# Side-chain replacements in a nanobody against an actinomycete hydrolase

An arginine stands out among the many aspartates at the binding site of this actinomycete hydrolase. It sits in a loop, offering a binder both a positive charge and a long side chain to lean on.

The target sequence: MRKVVVFDVDGTICFDGRTIGPDIVEALRSLRERCNLVFASARPIRDLLPVLPDDLHDATLIGGNGAFSRTGGELTVLGIDHADRVLIDRLIDEYELTVLIDGEWDYSFTGDQAHRIFRQLDAGQLASNIPREQIERYSKVVLFASDSRIEDELRRSPLSINVHPDEGIIDIAPSGITKRHALGRLGIADGAYVAFGNDANDELMLRHARTSYCVGVHPVLSFADHHLSRDDVAYAIATIEIG

The starting nanobody, 126 residues long: EVQLLESGGGEVQPGGSLRLSCAASGFTISEYDMSWYRQAPGKQREWVSTIFYDGGTNYAESVKGRFTISRDNAKNTLYLQMSSLRAEDTAVYYCAAPPPDYWLRLLYGESAHIYWGQGTLVTVKP

Predicted complex (target, then binder):
């Protein structure tokens, strides 16, 4: 059985939000000869691919903190169930809301295209902005709203709801989405992988790894087996003991 | 250490002009979507303008046509040229550096941090 090494991307191997530095890329290419690479990101896979060099796109990919996974060309998406979608659609229509909705690949953004969110979304131009009605399954919903009536209705559902008052948005996702859970769904068991991460969304993944690497300093990740500065990441990858 | 230091504020007559500067250290401003915000007495802080990493710009409706954002990458400095100033432009002006993937981190991650300066006061006399 080939060994598995899992990498968080932003803040772990990518530090400018756009590219992976050449030393880290070279280390990853060398490591790929000895093990299976998994990239596990908060980004939807469409937003992850532009960060990765083309020759690493065939690795196993986890996006949306586990909502998306791709291995062997097959994309799996955990979406918002039908009853919850009905609630969301009713609120959008009733309050005439501007939205950003991720489907399985394409998205629907009904706001001003000069908005900063649209400039950061789909940087690789790999997907299409389509009408909400053409999205078959919602995987993430952002409502541009600051209204307690909307918040109260959403909180009666099982959905994960995060309110960002400074940005004027309500962020909606399925509950129970983690990188560790996505690894399990892909057949990668607890204790069967080495993992690199940097932030709270990596906690469960690192906690259940055979060997864990924390890049930078995060109090929640103090338990990690190894702690690296960003300057040491390429060397750590190059010298990783597989086994 | 990341620092943002605003300067150029002061008192000005209605219709006047000022140029604000924000000197950055500890990072390269051309890699960020650099922004100006302002906070008038008793009000919430509001967005004024952004210059994106690729050089594109955007402005709040209240300042369009009167304010111009720009940067000097060699000096690592952000500017706000303000003209046709009005009483309602009186505020403390702040320089801000959200990371390039701020919205992706906000919506898909758990940490998104904006670096802020200490502000510079602009007073437009009645």
């Amino acid at each position: 059985m080939r060994k598995v090494v899992v990498f968080d991307v932003d803040g772990t191997i990518c530090f400018d939000g756009r590219t992976i530095g050449p030393d880290i890329v070279e280390a990853l290419r060398s490591l790929r000869e000895r093990c299976n690479l998994v990239f596990a990101s908060a980004r939807p896979i469409r937003d992850l691919l532009p960060v990765l060099p083309d020759d690493l796109h065939d690795a196993t990919l986890i996006g949306g903190n586990g909502a998306f996974s791709r291995t062997g060309g097959e994309l799996t998406v955990l979406g918002i169930d039908h009853a919850d979608r009905v609630l969301i659609d009713r609120l959008i229509d009733e309050y005439e809301l501007t939205v950003l909705i991720d489907g399985e690949w394409d998205y629907s953004f009904t706001g001003d295209q000069a908005h900063r969110i649209f400039r950061q979304l789909d940087a690789g131009q790999l997907a299409s902005n389509i009408p909400r009605e053409q999205i078959e399954r919602y995987s993430k919903v952002v409502l541009f709203a600051s209204d307690s009536r909307i918040e109260d209705e959403l909180r009666r559902s099982p959905l994960s709801i995060n309110v960002h008052p400074d940005e004027g948005i309500i962020d909606i996702a399925p509950s129970g989405i983690t990188k560790r859970h996505a690894l399990g769904r892909l057949g990668i068991a607890d204790g069967a992988y080495v993992a690199f991460g940097n932030d709270a969304n990596d906690e469960l993944m690192l906690r259940h790894a055979r060997t864990s690497y924390c890049v930078g300093v995060h109090p929640v990740l103090s338990f990690a087996d190894h702690h690296l500065s960003r300057d040491d990441v390429a060397y750590a990858i190059a010298t990783i003991e597989i086994g | 250490e990341v620092q943002l230091l605003e300067s150029g504020g002061g008192e000005v007559q209605p219709g006047g002009s000022l140029r604000l500067s924000c000197a950055a250290s500890g990072f390269t401003i051309s890699e960020y979507d650099m922004s100006w915000y302002r906070q008038a007495p008793g009000k919430q802080r509001e967005w004024v303008s952004t210059i994106f990493y690729d050089g594109g710009t955007n402005y709040a409706e209240s300042v369009k046509g009167r304010f111009t954002i720009s940067r000097d990458n060699a000096k690592n400095t952000l500017y706000l040229q303000m003209s046709s100033l009005r009483a309602e432009d009186t505020a403390v002006y702040y320089c801000a550096a959200p990371p390039p993937d701020y919205w992706l981190r906000l919506l898909y991650g758990e940490s998104a941090h904006i670096y802020w300066g200490q502000g510079t006061l602009v007073t437009v006399k009645p």

That arginine is the target's R43, with residues numbered sequentially along each chain rather than by an antibody scheme. The nanobody approaches it with CDR3, the third of its binding loops. Every structure and effect on binding here comes from computation, not experiment. Each variant is compared with the reference, the best design so far.

1. Does L to M at position 107 compromise binding? No, predicted binding is about the same. Both side chains rest against the target's I117 and V142, with a backbone hydrogen bond to K140. Methionine also reaches the target's I169, for no clear benefit, so CDR3 keeps its leucine.

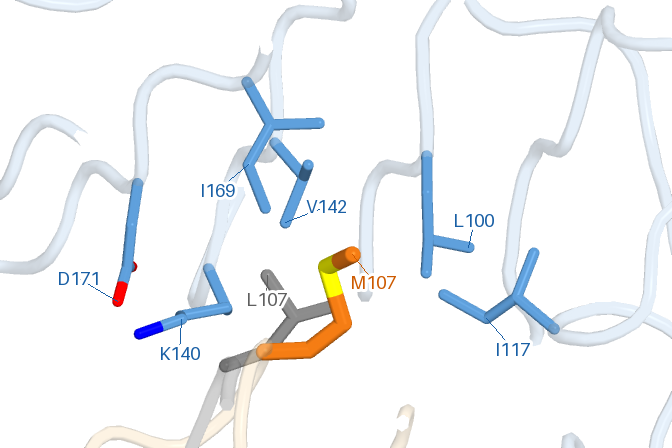
L to M at position 107 near target I117, V142 and I169, with the old side chain gray, the new one orange and target residues blue. Throughout, dashed lines are the polar contacts of just the one model drawn; the text counts only contacts that most of the models share.

2. How do D to S at position 54 and D to K at position 101 alter the interaction? It is predicted to weaken. In the reference, D54 in CDR2 and D101 in CDR3 form salt bridges with the target's R119 and R43, respectively. The variant cannot be placed reliably, so the cause stays open, and neither replacement is kept.

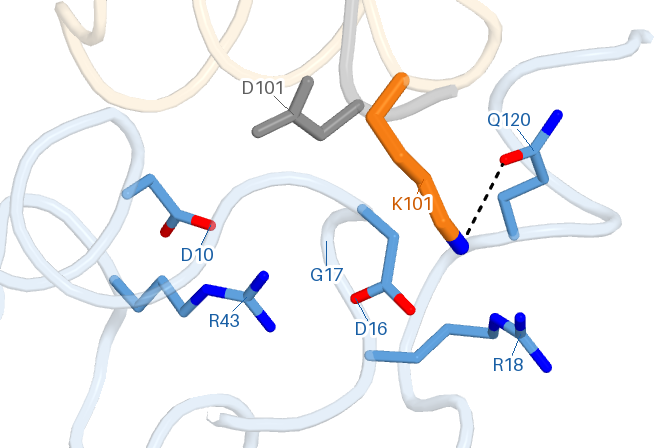
D to K at position 101, near target D10, G17 and R43.

3. Suppose we make L to F at position 104: is binding predicted to drop? No, it is predicted to rise sharply. Leucine only grazes the target's R43, D47 and Q120, whereas phenylalanine settles against all three and P44. The larger, flat ring probably fills space that leucine leaves open. This variant becomes the reference.

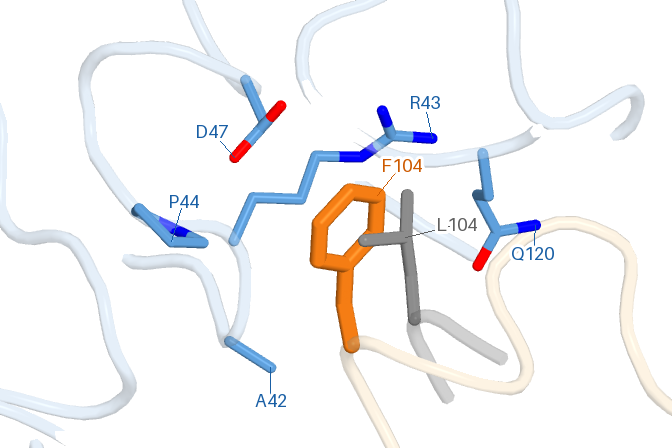
L to F at position 104, among target R43, P44, D47 and Q120.

4. Do Y to E at position 53 and F to Y at position 104 compromise binding? Yes, severely, in the prediction. CDR2 loses its ring contact with the target's R18. Y104 gains a hydrogen bond to the target's D47, but the nanobody shifts and its E31 loses a salt bridge to the target's R230. Either replacement could be responsible, and the reference stands.

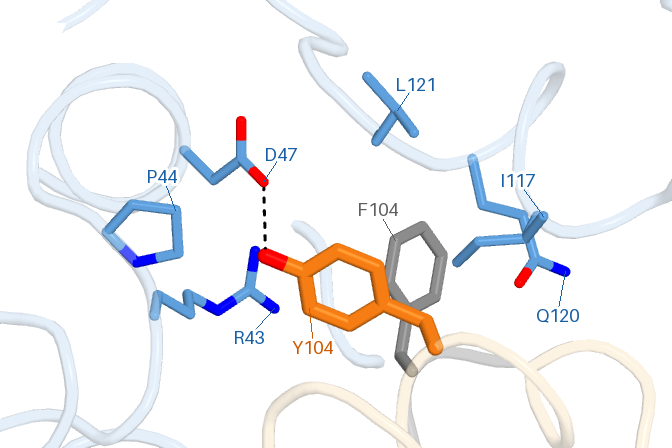
F to Y at position 104 near target R43, D47 and Q120, with the old binder laid onto the new pose.

5. What do E to I at position 31 and L to N at position 106 do to the interaction? They diminish it in the model. I31 in CDR1 still touches the target's D16 but cannot pair with its R230. N106 stays against the target's H164, while the binder's Y102 loses its hold on the target's E167. These lost contacts may explain the decline, and both replacements are dropped.

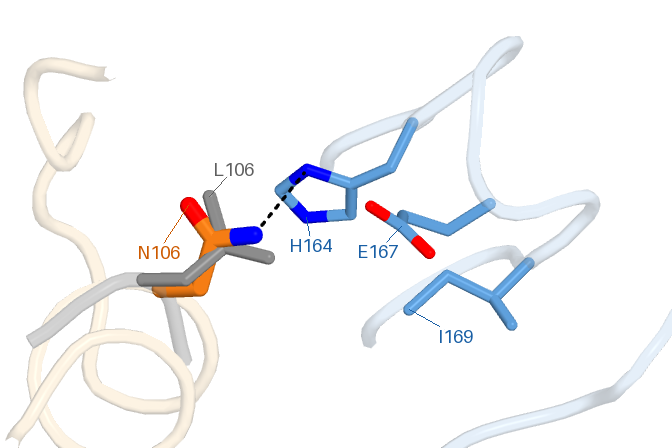
L to N at position 106, beside target H164, E167 and I169.

6. With N to S at position 58 and I to K at position 114, is binding expected to fall? No, it is expected to rise. CDR2 gives up a hydrogen bond to the backbone of the target's A114. In CDR3, lysine forms a salt bridge with the target's E167 where isoleucine has no lasting partner. That pairing plausibly outweighs the loss, though neither replacement is tested alone. Both enter the reference.

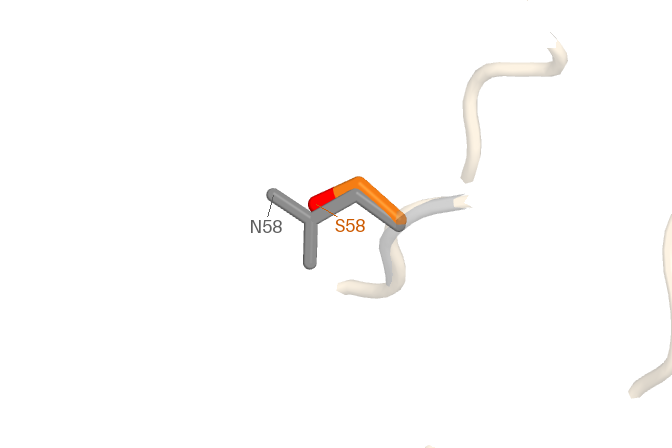
N to S at position 58, with the old binder laid onto the new pose and no target residue close enough to draw.

7. Is binding compromised by Y to H at position 102 and E to L at position 110? Yes, predicted binding is far weaker. The reference's Y102 hydrogen-bonds to the target's E167, and its E110 to the target's N198. Histidine is shorter and leucine's side chain cannot hydrogen-bond, so both links may suffer, but the variant yields no trustworthy structure. It is set aside.

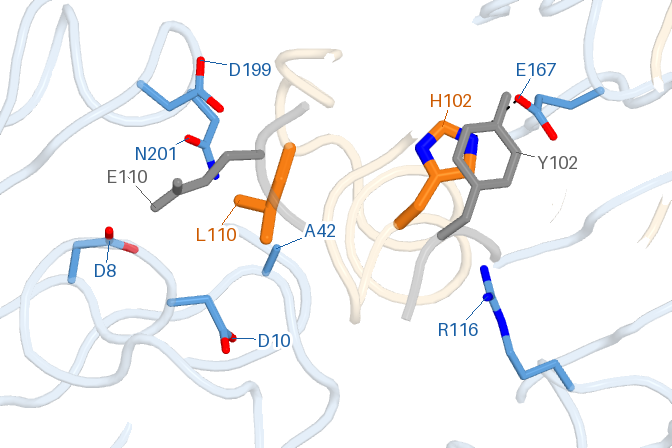
Y to H at position 102 and E to L at position 110, with target D8, E167 and D199.

8. How do D to N at position 54 and D to R at position 101 change the interaction? The modelled interaction is enhanced. Local contacts do not explain this: position 54 loses its salt bridge to the target's R119, and position 101, which in this reference only brushes the target's Q120, puts a like charge near its R43. The gain may lie in CDR1, where E31 and Y32 now engage the target's R116. This is the new reference.

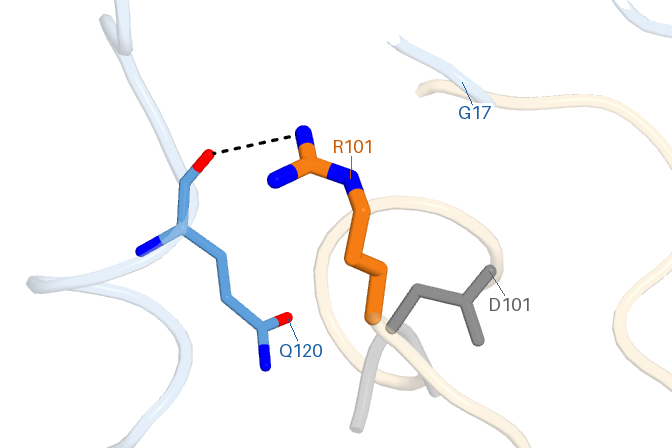
D to R at position 101, near target G17 and Q120.

9. Given E to D at position 31 and S to D at position 111, is binding predicted to drop? No, it is predicted to stay about level. The shorter D31 keeps a backbone hydrogen bond to the target's R116 but loses the salt bridge. Position 111 gives up only a faint contact with the target's D199. The reference is unchanged.

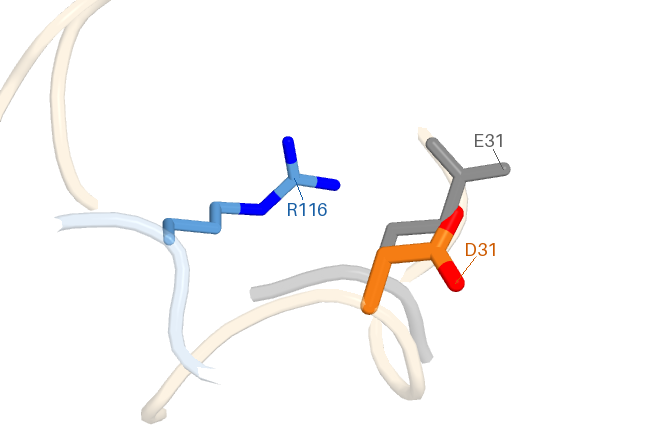
E to D at position 31, beside target R116.

10. Do Y to W at position 108 and E to K at position 110 hurt binding? Yes, the predicted loss is large. The reference's Y108 hydrogen-bonds to the target's D102, and E110 pairs with the target's K179. Tryptophan lacks the hydroxyl and lysine reverses the charge, both plausible causes, although the variant's placement is uncertain. Neither is kept.

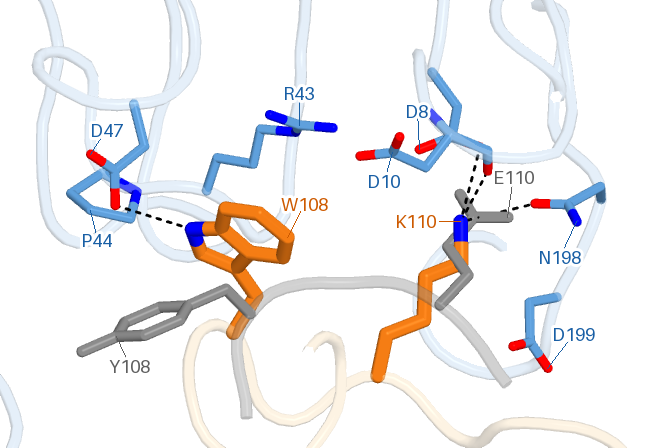
Y to W at position 108 and E to K at position 110, with target P44, N198 and D199.

11. How does the interaction respond to L to F at position 106 and S to R at position 111? It is predicted to weaken greatly. In the reference, L106 lies against the target's E167 and S111 skims its D199. Bulkier side chains may crowd CDR3, but there is no dependable model to confirm it. The reference holds.

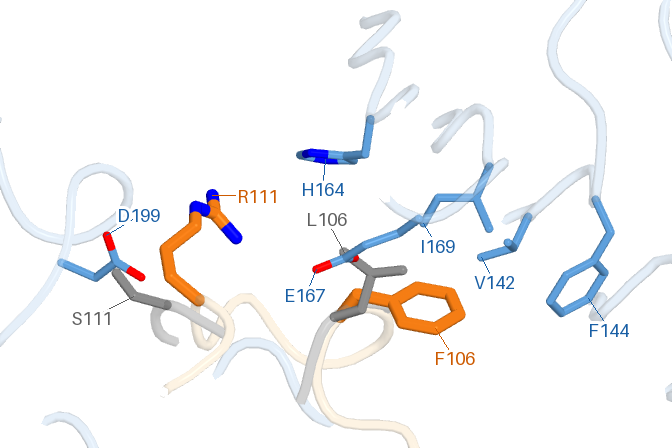
L to F at position 106 and S to R at position 111, with target H164, E167 and D199.

12. If we introduce R to D at position 101 and Y to R at position 108, does predicted binding drop? Yes, steeply. D101 removes one positive charge from beside the target's R43, but R108 brings another. Although R108 pairs with the target's D47, it loses tyrosine's contacts with the target's P44, D102 and K140, which looks like a poor trade. The variant is discarded.

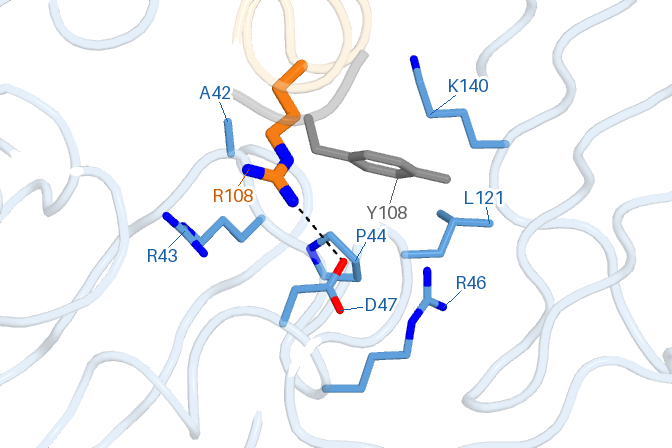
Y to R at position 108, among target A42, R43, P44 and D47.

13. Do E to Y at position 31 and L to I at position 106 compromise binding? Yes, computed binding is much poorer. Tyrosine cannot reproduce E31's salt bridge to the target's R116, and isoleucine, branching nearer the backbone than leucine, may fit differently against the target's E167. Without a reliable pose, both explanations are tentative. The reference stays.

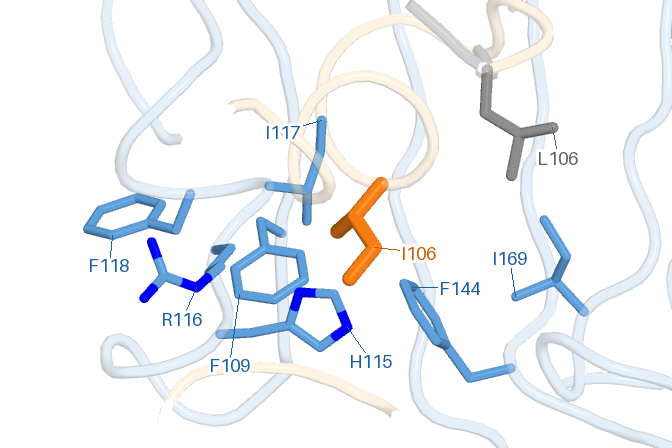
L to I at position 106, with the variant laid onto the earlier pose near target I117, F144 and I169.

14. What do R to N at position 101 and S to G at position 111 do to the interaction? It is greatly diminished in the model. N101 swaps a like-charge encounter with the target's R43 for a hydrogen bond to its D10, while glycine loses serine's faint contact and may loosen CDR3. The nanobody shifts, and E31 and Y32 let go of the target's R116. Neither replacement is retained.

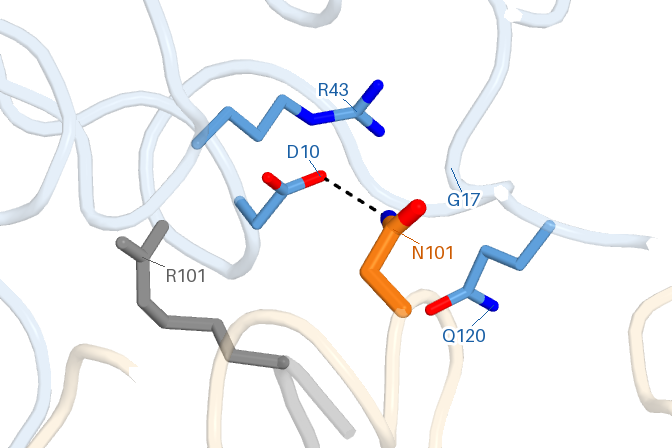
R to N at position 101 near target D10 and R43, with the old binder laid onto the new pose.

15. Assuming F to L at position 104 and Y to P at position 108, is binding expected to drop? Yes, the expected drop is large, and no convincing pose emerges. Leucine is already the poorer choice at 104, as variant 3 indicates. Proline removes the ring that meets the target's P44, D102 and K140, and may also distort the loop. The reference keeps both aromatics.

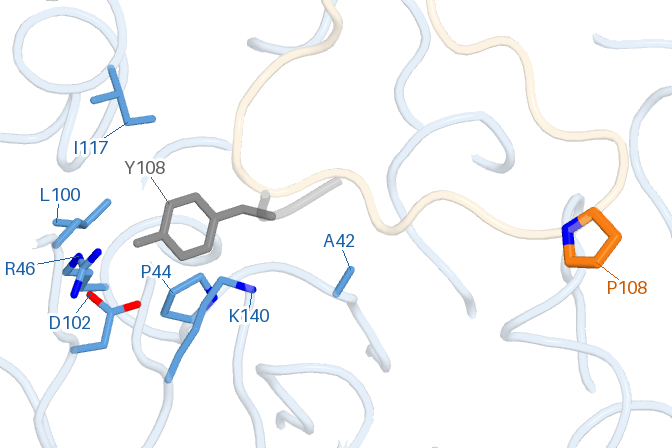
Y to P at position 108, with the variant laid onto the earlier pose near target P44, D102 and K140.

16. Do D to S at position 33 and S to D at position 35 impair binding? Yes, they are predicted to impair it badly. Within CDR1, this takes an acid away from the target's E167 but adds one where serine lightly touches the target's D166. Repulsion there is possible, though the variant's pose is unresolved. The reference remains.

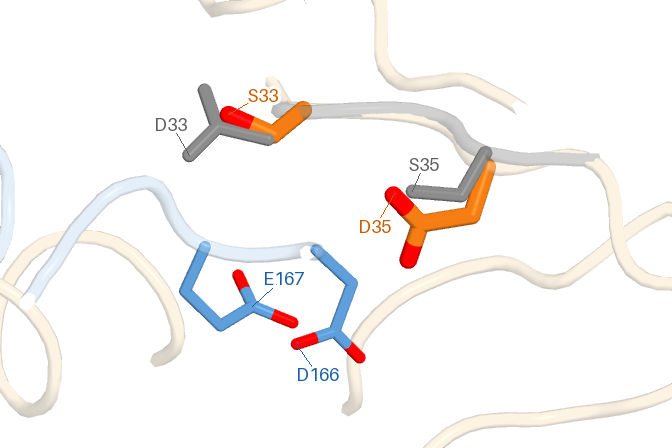
D to S at position 33 and S to D at position 35, with the variant laid onto the earlier pose near target D166 and E167.

17. How does Y to W at position 32 alter the interaction? It is predicted to be far weaker. This CDR1 tyrosine rests against the target's R116, and the larger double ring may not fit, although no reliable structure shows a clash. Tyrosine stays.

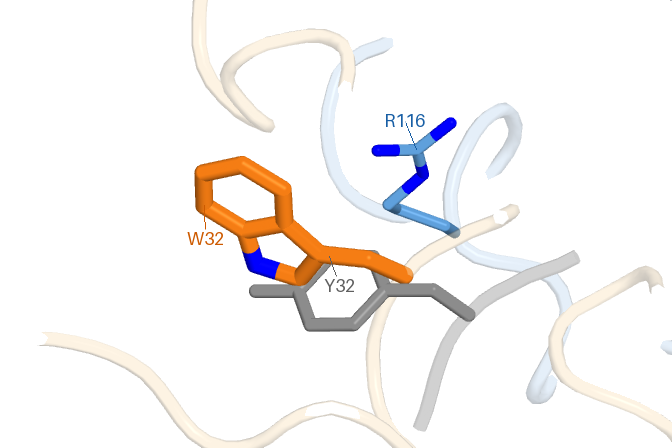
Y to W at position 32, beside target R116.

The best design overall is variant 8, with a confidently modelled interface and far better predicted binding than the start. It carries D to N at position 54, N to S at 58, D to R at 101, L to F at 104 and I to K at 114.

Its sequence: EVQLLESGGGEVQPGGSLRLSCAASGFTISEYDMSWYRQAPGKQREWVSTIFYNGGTSYAESVKGRFTISRDNAKNTLYLQMSSLRAEDTAVYYCAAPPPRYWFRLLYGESAHKYWGQGTLVTVKP

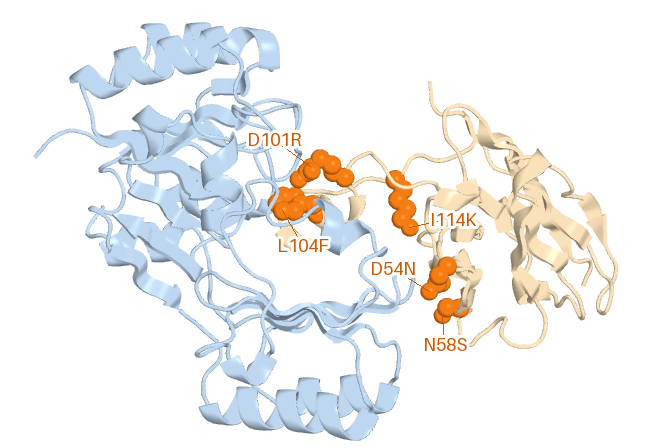
The final complex, with the target pale blue, the binder pale orange and side chains that differ from the start as orange spheres.

The predictions favor a CDR3 rich in aromatic and hydrophobic side chains. The clearest preference is phenylalanine over leucine at 104, against the target's R43, D47 and Q120. The binder's W103 and L107 cover the hydrophobic patch around the target's I117, and methionine also serves at 107. Around this core, the favored design uses Y102 and K114 to hold the target's E167, Y108 to hydrogen-bond to its D102, and E110 to reach its K179 and N198. In CDR1, the models prefer tyrosine to tryptophan at 32, against the target's R116.

The predictions disfavor variants that replace the binder's Y108, E110 or L106, or put an acid at 35, though all that evidence comes from paired replacements. Charge alone is a poor guide: the best design places R101 near the target's R43, so each salt bridge or repulsion needs weighing against the whole interface.